# Nanobody recognition of a Streptomyces plasmid stabilization protein

The target was a plasmid stabilization protein from Streptomyces: MGRHTPRRARIVFYDVAQEQIEKMTEAERLRLDPVLAAVSRNPEIGVPSKHGAVREHRADGVRILYVPTALGTLVLVAYIETD

The starting nanobody, numbered sequentially along its chain, was: EVQLLESGGGLVQPGGSLRLSCAASGFDFEFYGMSWVRQAPGKGPEWVSGISFFGIFTYYADSVQGRFTISRDNSKNTLYLQMNSLRAEDTAVYYCARHSEDSSGDPKSLSAFDSRGQGTLVTVSS

Structure prediction before any mutation:
Amino acid sequence: MGRHTPRRARIVFYDVAQEQIEKMTEAERLRLDPVLAAVSRNPEIGVPSKHGAVREHRADGVRILYVPTALGTLVLVAYIETD
Amino acid sequence: EVQLLESGGGLVQPGGSLRLSCAASGFDFEFYGMSWVRQAPGKGPEWVSGISFFGIFTYYADSVQGRFTISRDNSKNTLYLQMNSLRAEDTAVYYCARHSEDSSGDPKSLSAFDSRGQGTLVTVSS
């Protein structure tokens, strides 16, 4: 039964996303936390953009735009939106 | 096997400080959110503080806000709780708790945790 966990991505925020996080309420951060965890566990979970490496993932009223990089070991979060 | 080992507890006077540590092993620590939960004698467990796996979202119960600081060092697989301005009501056994991997629940809910250590006793007494 014992299994090692699949490799996951670290999360880094671009300046715009960092500024958005600073304005978020605790309730919004609590909803964002599992969205980031899901993308960290599976960087390919988001819908790819037409013209780039940017992906979009939405859950629980939170949408993030992000770029998986470093062969899926790093995720760069570019934009966050809460409903 | 998940192992969480708390340390740093002890007897301290009111107004004093302690730093708790939690050594984690048996899982990929850097990808799990973590919390401190405490249980005072004769009372139920109380969530104290939480930290996201990426280390920038920290959360605190109202009773400890401004006095306690949660942090983590992923390179050492260690979670910390710096407790300042301690009060008698902070007396409790403090447990390190791992957030469930598939939980989207409130980290302030005790059901959000899938593992905890054996605890370390903090006694605040004059």
């Amino acid at each position: 039964m014992g299994r090692h966990t699949p490799r996951r991505a670290r999360i880094v925020f671009y300046d715009v996303a960092q500024e958005q996080i600073e304005k978020m309420t605790e309730a919004e951060r609590l909803r964002l936390d599992p969205v980031l965890a899901a993308v960290s566990r599976n960087p390919e979970i988001g819908v790819p953009s037409k013209h780039g490496a940017v992906r979009e993932h939405r859950a629980d009223g939170v949408r993030i735009l992000y770029v998986p990089t470093a062969l899926g070991t790093l995720v760069l979060v570019a934009y966050i939106e809460t409903d | 096997e998940v192992q969480l080992l708390e340390s740093g507890g002890g007897l301290v006077q009111p107004g004093g400080s302690l730093r708790l540590s939690c050594a984690a092993s048996g899982f990929d620590f850097e990808f799990y959110g973590m919390s401190w939960v405490r249980q005072a004698p004769g009372k139920g467990p109380e969530w104290v503080s939480g930290i996201s796996f990426f280390g920038i979202f920290t959360y605190y119960a109202d009773s400890v806000q401004g006095r306690f600081t949660i942090s983590r060092d992923n390179s050492k697989n260690t979670l910390y709780l710096q407790m300042n301005s301690l009060r008698a009501e902070d007396t409790a056994v403090y447990y390190c708790a791992r957030h469930s991997e598939d939980s989207s629940g409130d980290p302030k809910s005790l059901s959000a945790f899938d593992s905890r250590g054996q605890g370390t006793l903090v006694t605040v007494s004059s």

All structures and binding effects described here were inferred by computation rather than observed.

Round 1. With I56L in CDR2 and P107F in CDR3, the binder was predicted to bind the target more readily. Leu56 lay against target Phe13, as isoleucine had, and Phe107 took over proline's contact with target Leu30. Either side chain might have fitted its hydrophobic partner better, but this round could not separate them. Both entered the parent sequence, the best design so far.

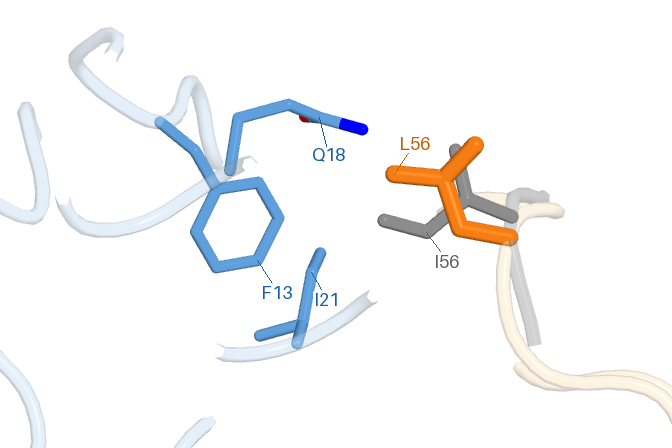
I56L beside target Phe13, Gln18 and Ile21, with the old side chain gray, the new one orange and target residues blue. In every panel, a dashed line is a polar contact in that particular model; the description keeps to bonds found in a majority of the models.

Round 2. In silico, F54L in CDR2 lowered affinity for the target. Phe54 had touched target Phe13 and Leu36, whereas leucine touched Ile11 and Phe13, and binder Tyr59 lost its hydrogen bond to target Asp33. In this setting the smaller side chain may have shifted the loop unfavorably. The parent sequence stood.

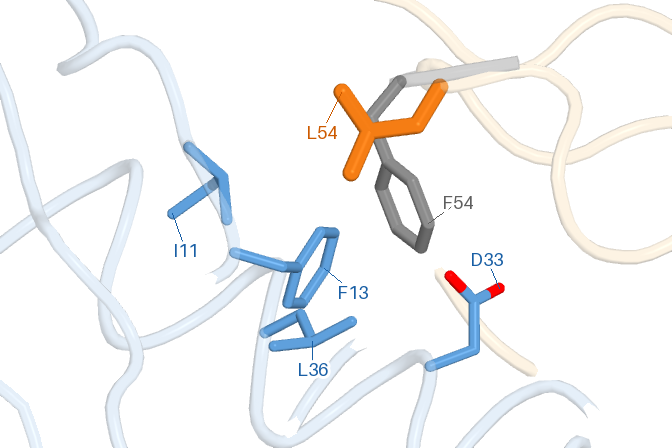
F54L with target Ile11, Phe13, Asp33 and Leu36.

Round 3. The CDR2 replacement F57E seemed to leave predicted affinity far lower. Phe57 had rested among target Ile21, Arg29, Leu32 and Asp33, and the glutamate variant could not be placed reliably. A carboxylate was probably ill suited to a partly hydrophobic site beside an aspartate. Phe57 was retained.

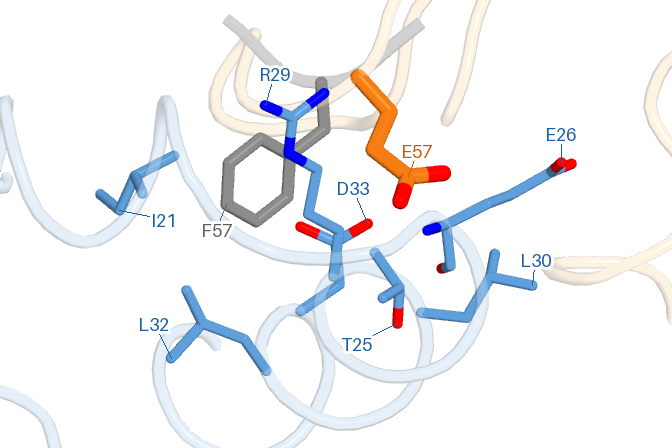
F57E amid target residues including Ile21, Arg29, Leu32 and Asp33.

Round 4. Carrying G55D in CDR2, the binder was expected to bind more readily. Neither glycine nor aspartate made a lasting contact with the target, so contacts did not explain the gain, although replacing a flexible glycine can alter a loop's preferred shape. Asp55 joined the parent sequence.

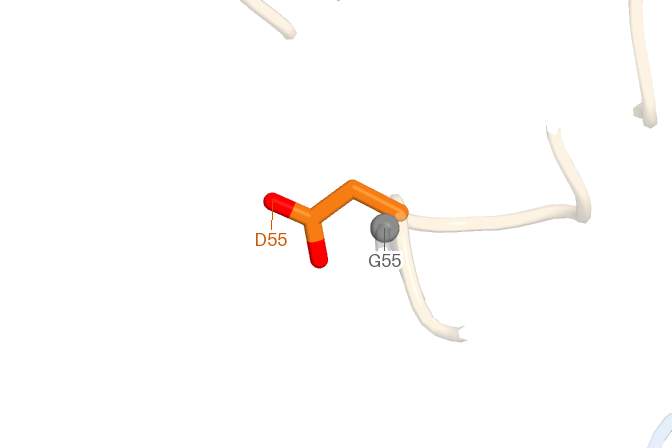
G55D, with no target residue near enough to be drawn.

Round 5. In the calculations, the reversal L56I weakened binding. Isoleucine kept the contact with target Phe13 and added Leu36, but binder Phe107 lost its packing against target Asp33. Branching closer to the backbone may have suited this position less well, despite the extra neighbor. Leu56 stayed.

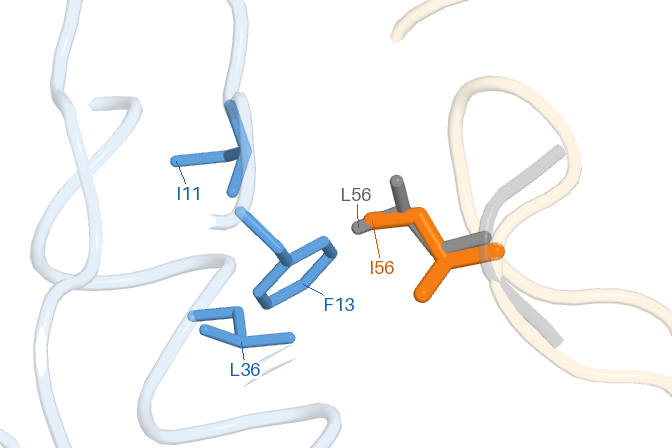
L56I with target Ile11, Phe13 and Leu36.

Round 6. The reversal F107P appeared to leave computed affinity about where it was. Phenylalanine had reached target Leu30 and Asp33, while proline met only Leu30. Together with round 5, this suggested that Leu56 was the more useful of the first two replacements. The parent sequence kept Phe107.

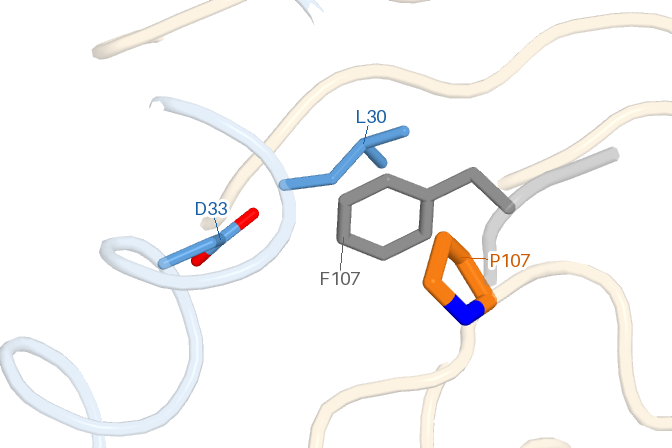
F107P with target Leu30 and Asp33.

Round 7. With F57Y, the binder was predicted to bind far less readily. Phe57 had been surrounded by target Ile21, Arg29, Leu32, Asp33 and Leu36, and tyrosine gave no dependable binding arrangement. Since tyrosine adds only a hydroxyl, the site probably lacked either room or a hydrogen-bond partner for it. The replacement was dropped.

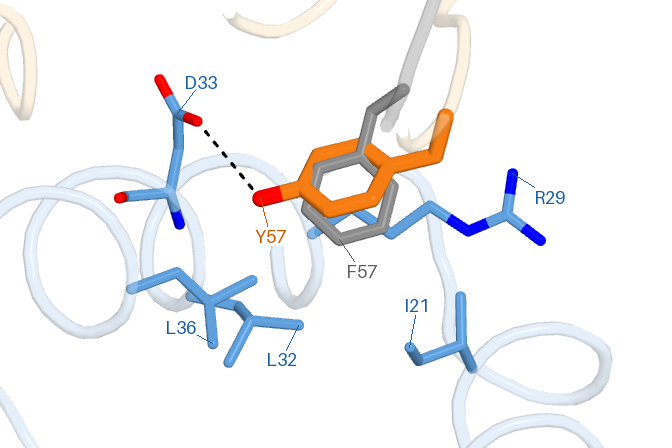
F57Y among target Ile21, Arg29, Leu32, Asp33 and Leu36.

Round 8. In silico, F54L, now made alongside Asp55, raised affinity greatly. In this parent sequence Phe54 touched only target Arg10, and leucine kept that contact while reaching Ile11, although binder Phe107 parted from target Asp33. Only G55D distinguished this background from that of round 2, so Asp55 may have repositioned the loop to let leucine fit against the target strand. Leu54 was carried forward.

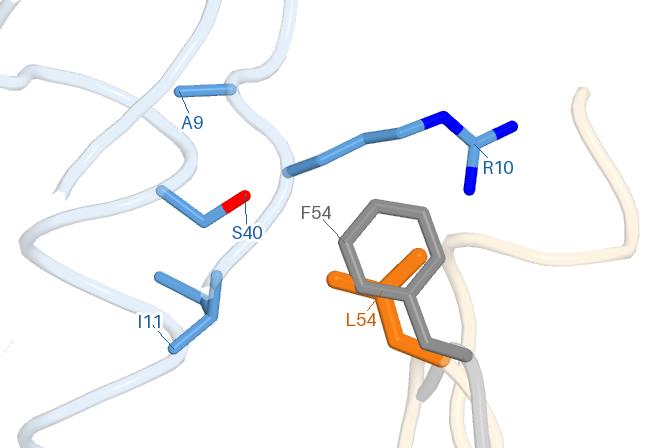
F54L with target Ala9, Arg10, Ile11 and Ser40.

Round 9. S52R in CDR2 seemed to leave modelled affinity much lower. Serine had only grazed target Asp33, and the arginine variant had no trustworthy placement. Although arginine can pair with aspartate, there was probably too little space for it here. Ser52 remained.

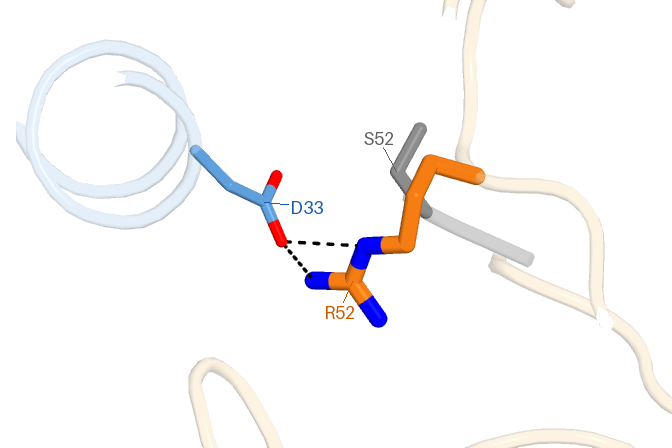
S52R beside target Asp33.

Round 10. Given E101D and F107A together in CDR3, the binder was expected to bind much as before. Asp101 preserved the salt bridge to target Arg8 and the backbone hydrogen bond to Arg41, but no longer packed against Arg41. Ala107 scarcely reached target Leu30, while binder Lys108 gained packing there and a salt bridge to target Glu26. Losses and gains may have balanced, and neither replacement was kept.

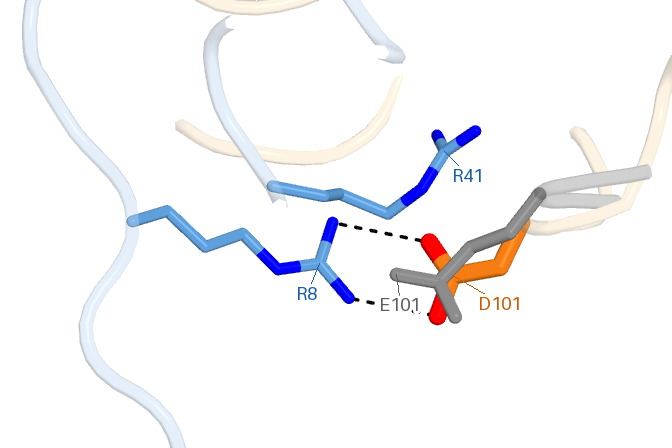
E101D with target Arg8 and Arg41.

Round 11. By computation, F53W in CDR2 lowered affinity sharply. Tryptophan met the same target residues as phenylalanine: Ile11, Leu36, Ala37 and Ser40. Binder Phe31 and Glu101 gained contacts with target Arg8, and binder Lys108 paired with target Glu26. Within CDR2, however, Leu54 left target Arg10, Phe57 left target Leu36, and Tyr59 lost its hydrogen bond to the backbone of target Arg29. The larger ring plausibly unseated its own loop, and Phe53 stayed.

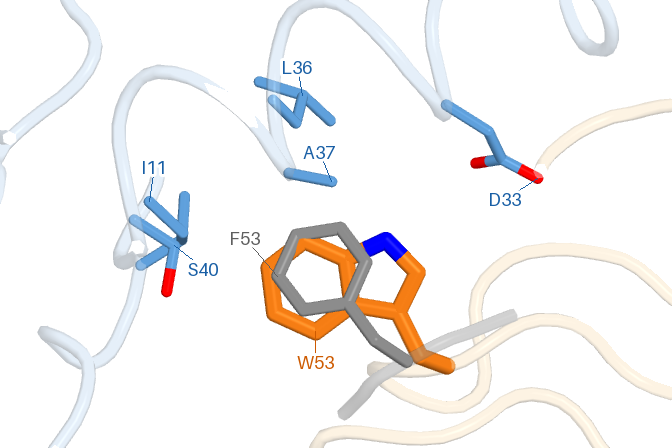
F53W with target Ile11, Asp33, Leu36, Ala37 and Ser40.

Round 12. G105L in CDR3 appeared to leave predicted affinity higher. Glycine had merely brushed target Leu30, whereas leucine covered Leu30, Asp33 and Pro34, and binder Glu101 gained a salt bridge to target Arg41. The new hydrophobic side chain probably filled unused space along the target helix. Leu105 entered the parent sequence.

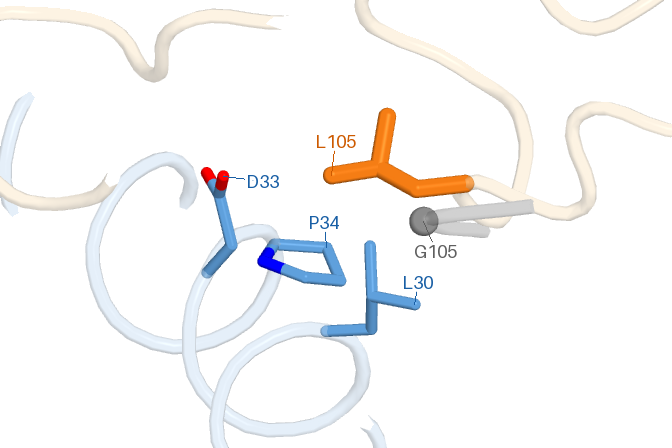
G105L with target Leu30, Asp33 and Pro34.

Round 13. With the reversal L54F, the modelled binder bound far less readily. Phenylalanine held on to target Arg10 but lost Ile11, and salt bridges disappeared between binder Glu30 and target Arg10 and between binder Glu101 and target Arg41. This agreed with round 8: with Asp55 present, leucine apparently seated better on the strand. Leu54 was retained.

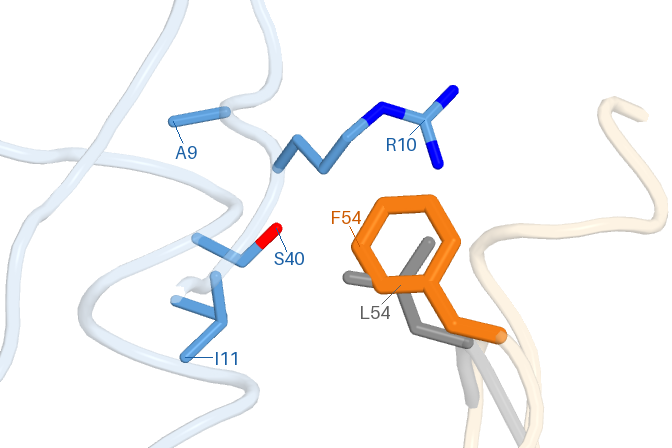
L54F with target Ala9, Arg10, Ile11 and Ser40.

Round 14. In silico, Y59H in CDR2 reduced affinity. Histidine still lay against target Glu26, Arg29 and Leu30 and hydrogen-bonded to Asp33, but exchanged the bond to the Arg29 backbone for one to Glu26. Binder Glu101 also lost its salt bridge to target Arg41, and binder Leu105 its packing on target Leu30. Tyrosine's longer reach may have supported the interface better, and it was kept.

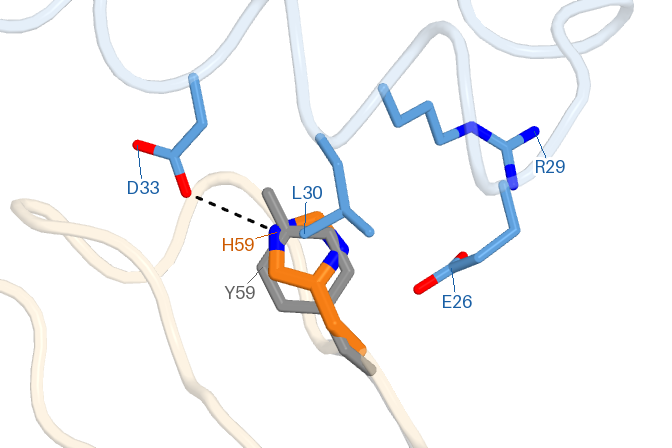
Y59H with target Glu26, Arg29, Leu30 and Asp33.

Round 15. Y32T in CDR1 seemed to leave expected affinity essentially unchanged. Tyrosine had packed against target Arg8 and hydrogen-bonded to it, while threonine made no persistent contact. Those interactions evidently mattered little, perhaps because binder Phe31 and Glu101 also engaged that arginine. The parent sequence stood.

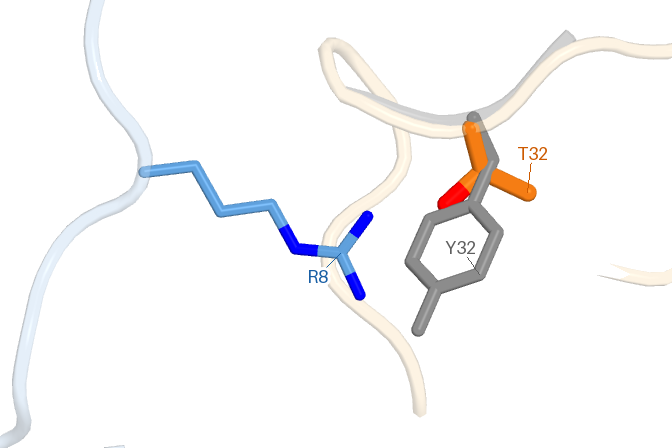
Y32T beside target Arg8.

Round 16. Bearing F57L, the binder was predicted to bind much less readily. Leucine kept target Arg29 and Asp33 but lost the hydrophobic Ile21, Leu32 and Leu36. Binder Leu54 moved from target Arg10 toward Phe13 and Leu36, and binder Tyr32 left target Arg8. A new hydrogen bond from binder Ser52 to target Asp33 apparently could not compensate for an underfilled pocket. Phe57 remained.

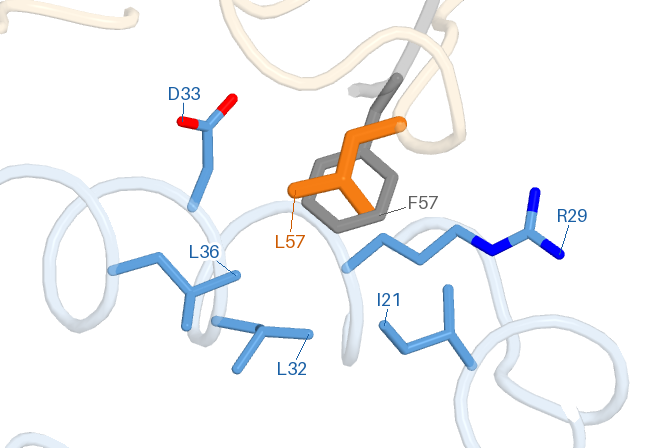
F57L among target Ile21, Arg29, Leu32, Asp33 and Leu36.

Round 17. In the calculations, F31S in CDR1 together with L56N in CDR2 lowered affinity greatly. Phe31 had covered target Arg8 and Ala9, and Leu56 had met target Phe13, but the variant yielded no reliable complex. Trading hydrophobic packing for polar side chains was a likely cause, although neither replacement could be singled out. Both were discarded.

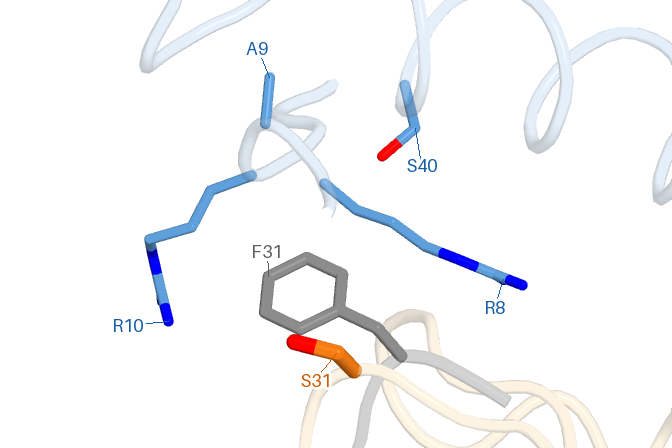
F31S with target Arg8, Ala9, Arg10 and Ser40.

Round 18. F57M appeared to leave computed affinity far lower. Methionine reached target Arg29, Leu32 and Asp33 but missed Ile21 and Leu36. Binder Leu54 again traded target Arg10 for Phe13 and Leu36, binder Leu56 gained target Gln18, and binder Glu101 lost its packing and salt bridge with target Arg41. Taken with the earlier replacements here, this suggested that the pocket needed a flat, wholly nonpolar ring. Phe57 was kept.

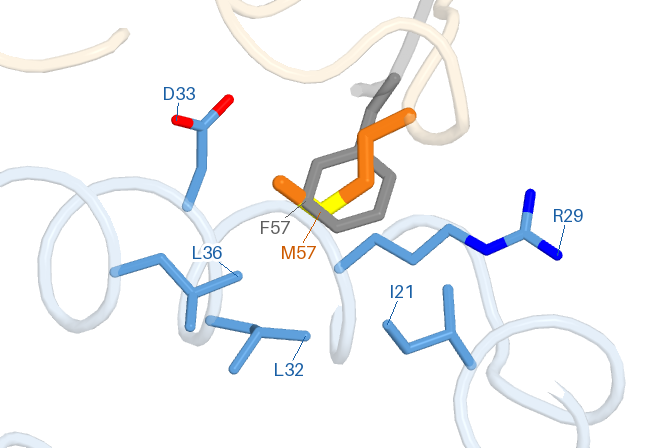
F57M among target Ile21, Arg29, Leu32, Asp33 and Leu36.

Round 19. With S52I, the binder was expected to bind far less readily. Serine had made only glancing contact with target Asp33, and the isoleucine variant could not be positioned with confidence. Because charged and hydrophobic replacements had both fared poorly, bulk was the likelier obstacle. The parent sequence was unchanged.

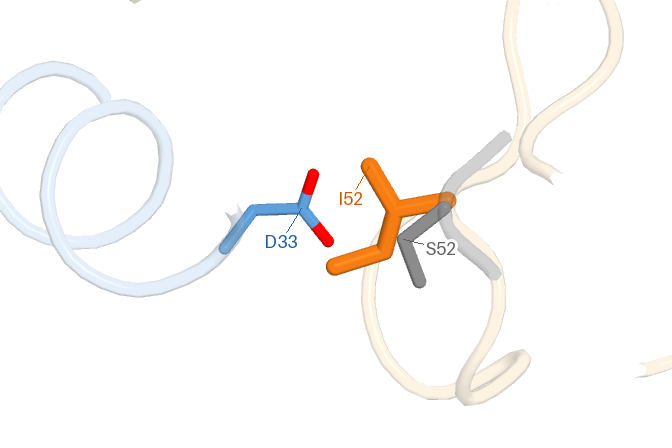
S52I beside target Asp33.

The best design carried F54L, G55D, I56L, G105L and P107F. Its interface was modelled with confidence, and it was predicted to bind far better than the starting nanobody. Its sequence was: EVQLLESGGGLVQPGGSLRLSCAASGFDFEFYGMSWVRQAPGKGPEWVSGISFLDLFTYYADSVQGRFTISRDNSKNTLYLQMNSLRAEDTAVYYCARHSEDSSLDFKSLSAFDSRGQGTLVTVSS

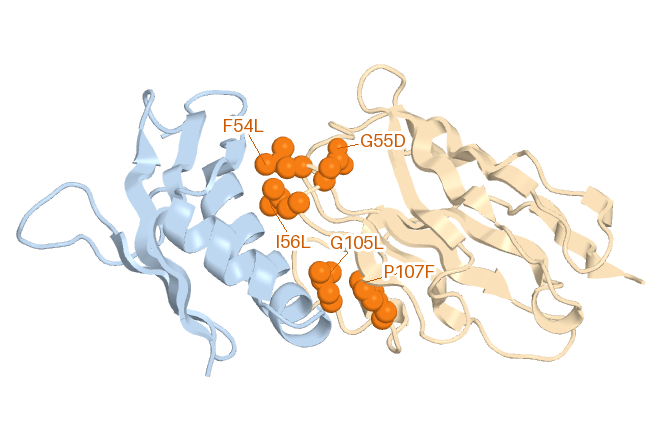
The whole final complex, with the target pale blue, the binder pale orange and the side chains that differ from the start as orange spheres.

The predictions favored an interface carried by closely fitted hydrophobic side chains in CDR2. They called for Phe57 in the pocket lined by target Ile21, Leu32 and Leu36, Phe53 against target Ile11, Leu36, Ala37 and Ser40, and Leu56 on target Phe13. Tyr59 added packing and hydrogen bonds to target Arg29 and Asp33. Leu54 was preferred against target Arg10 and Ile11, but only alongside binder Asp55, which itself made no steady contact.

In CDR3, the predictions favored leucine at 105, spread over target Leu30, Asp33 and Pro34. The acidic binder residues Glu30 and Glu101 complemented the target's Arg10 and its Arg8 and Arg41, respectively, while binder positions 32 and 107 tolerated the smaller residues tried. The changes to avoid in the binder were added bulk at 52 or 53, isoleucine at 56, histidine at 59, polar residues at 31 and 56 together, and any charged, hydroxylated or nonaromatic substitute for Phe57.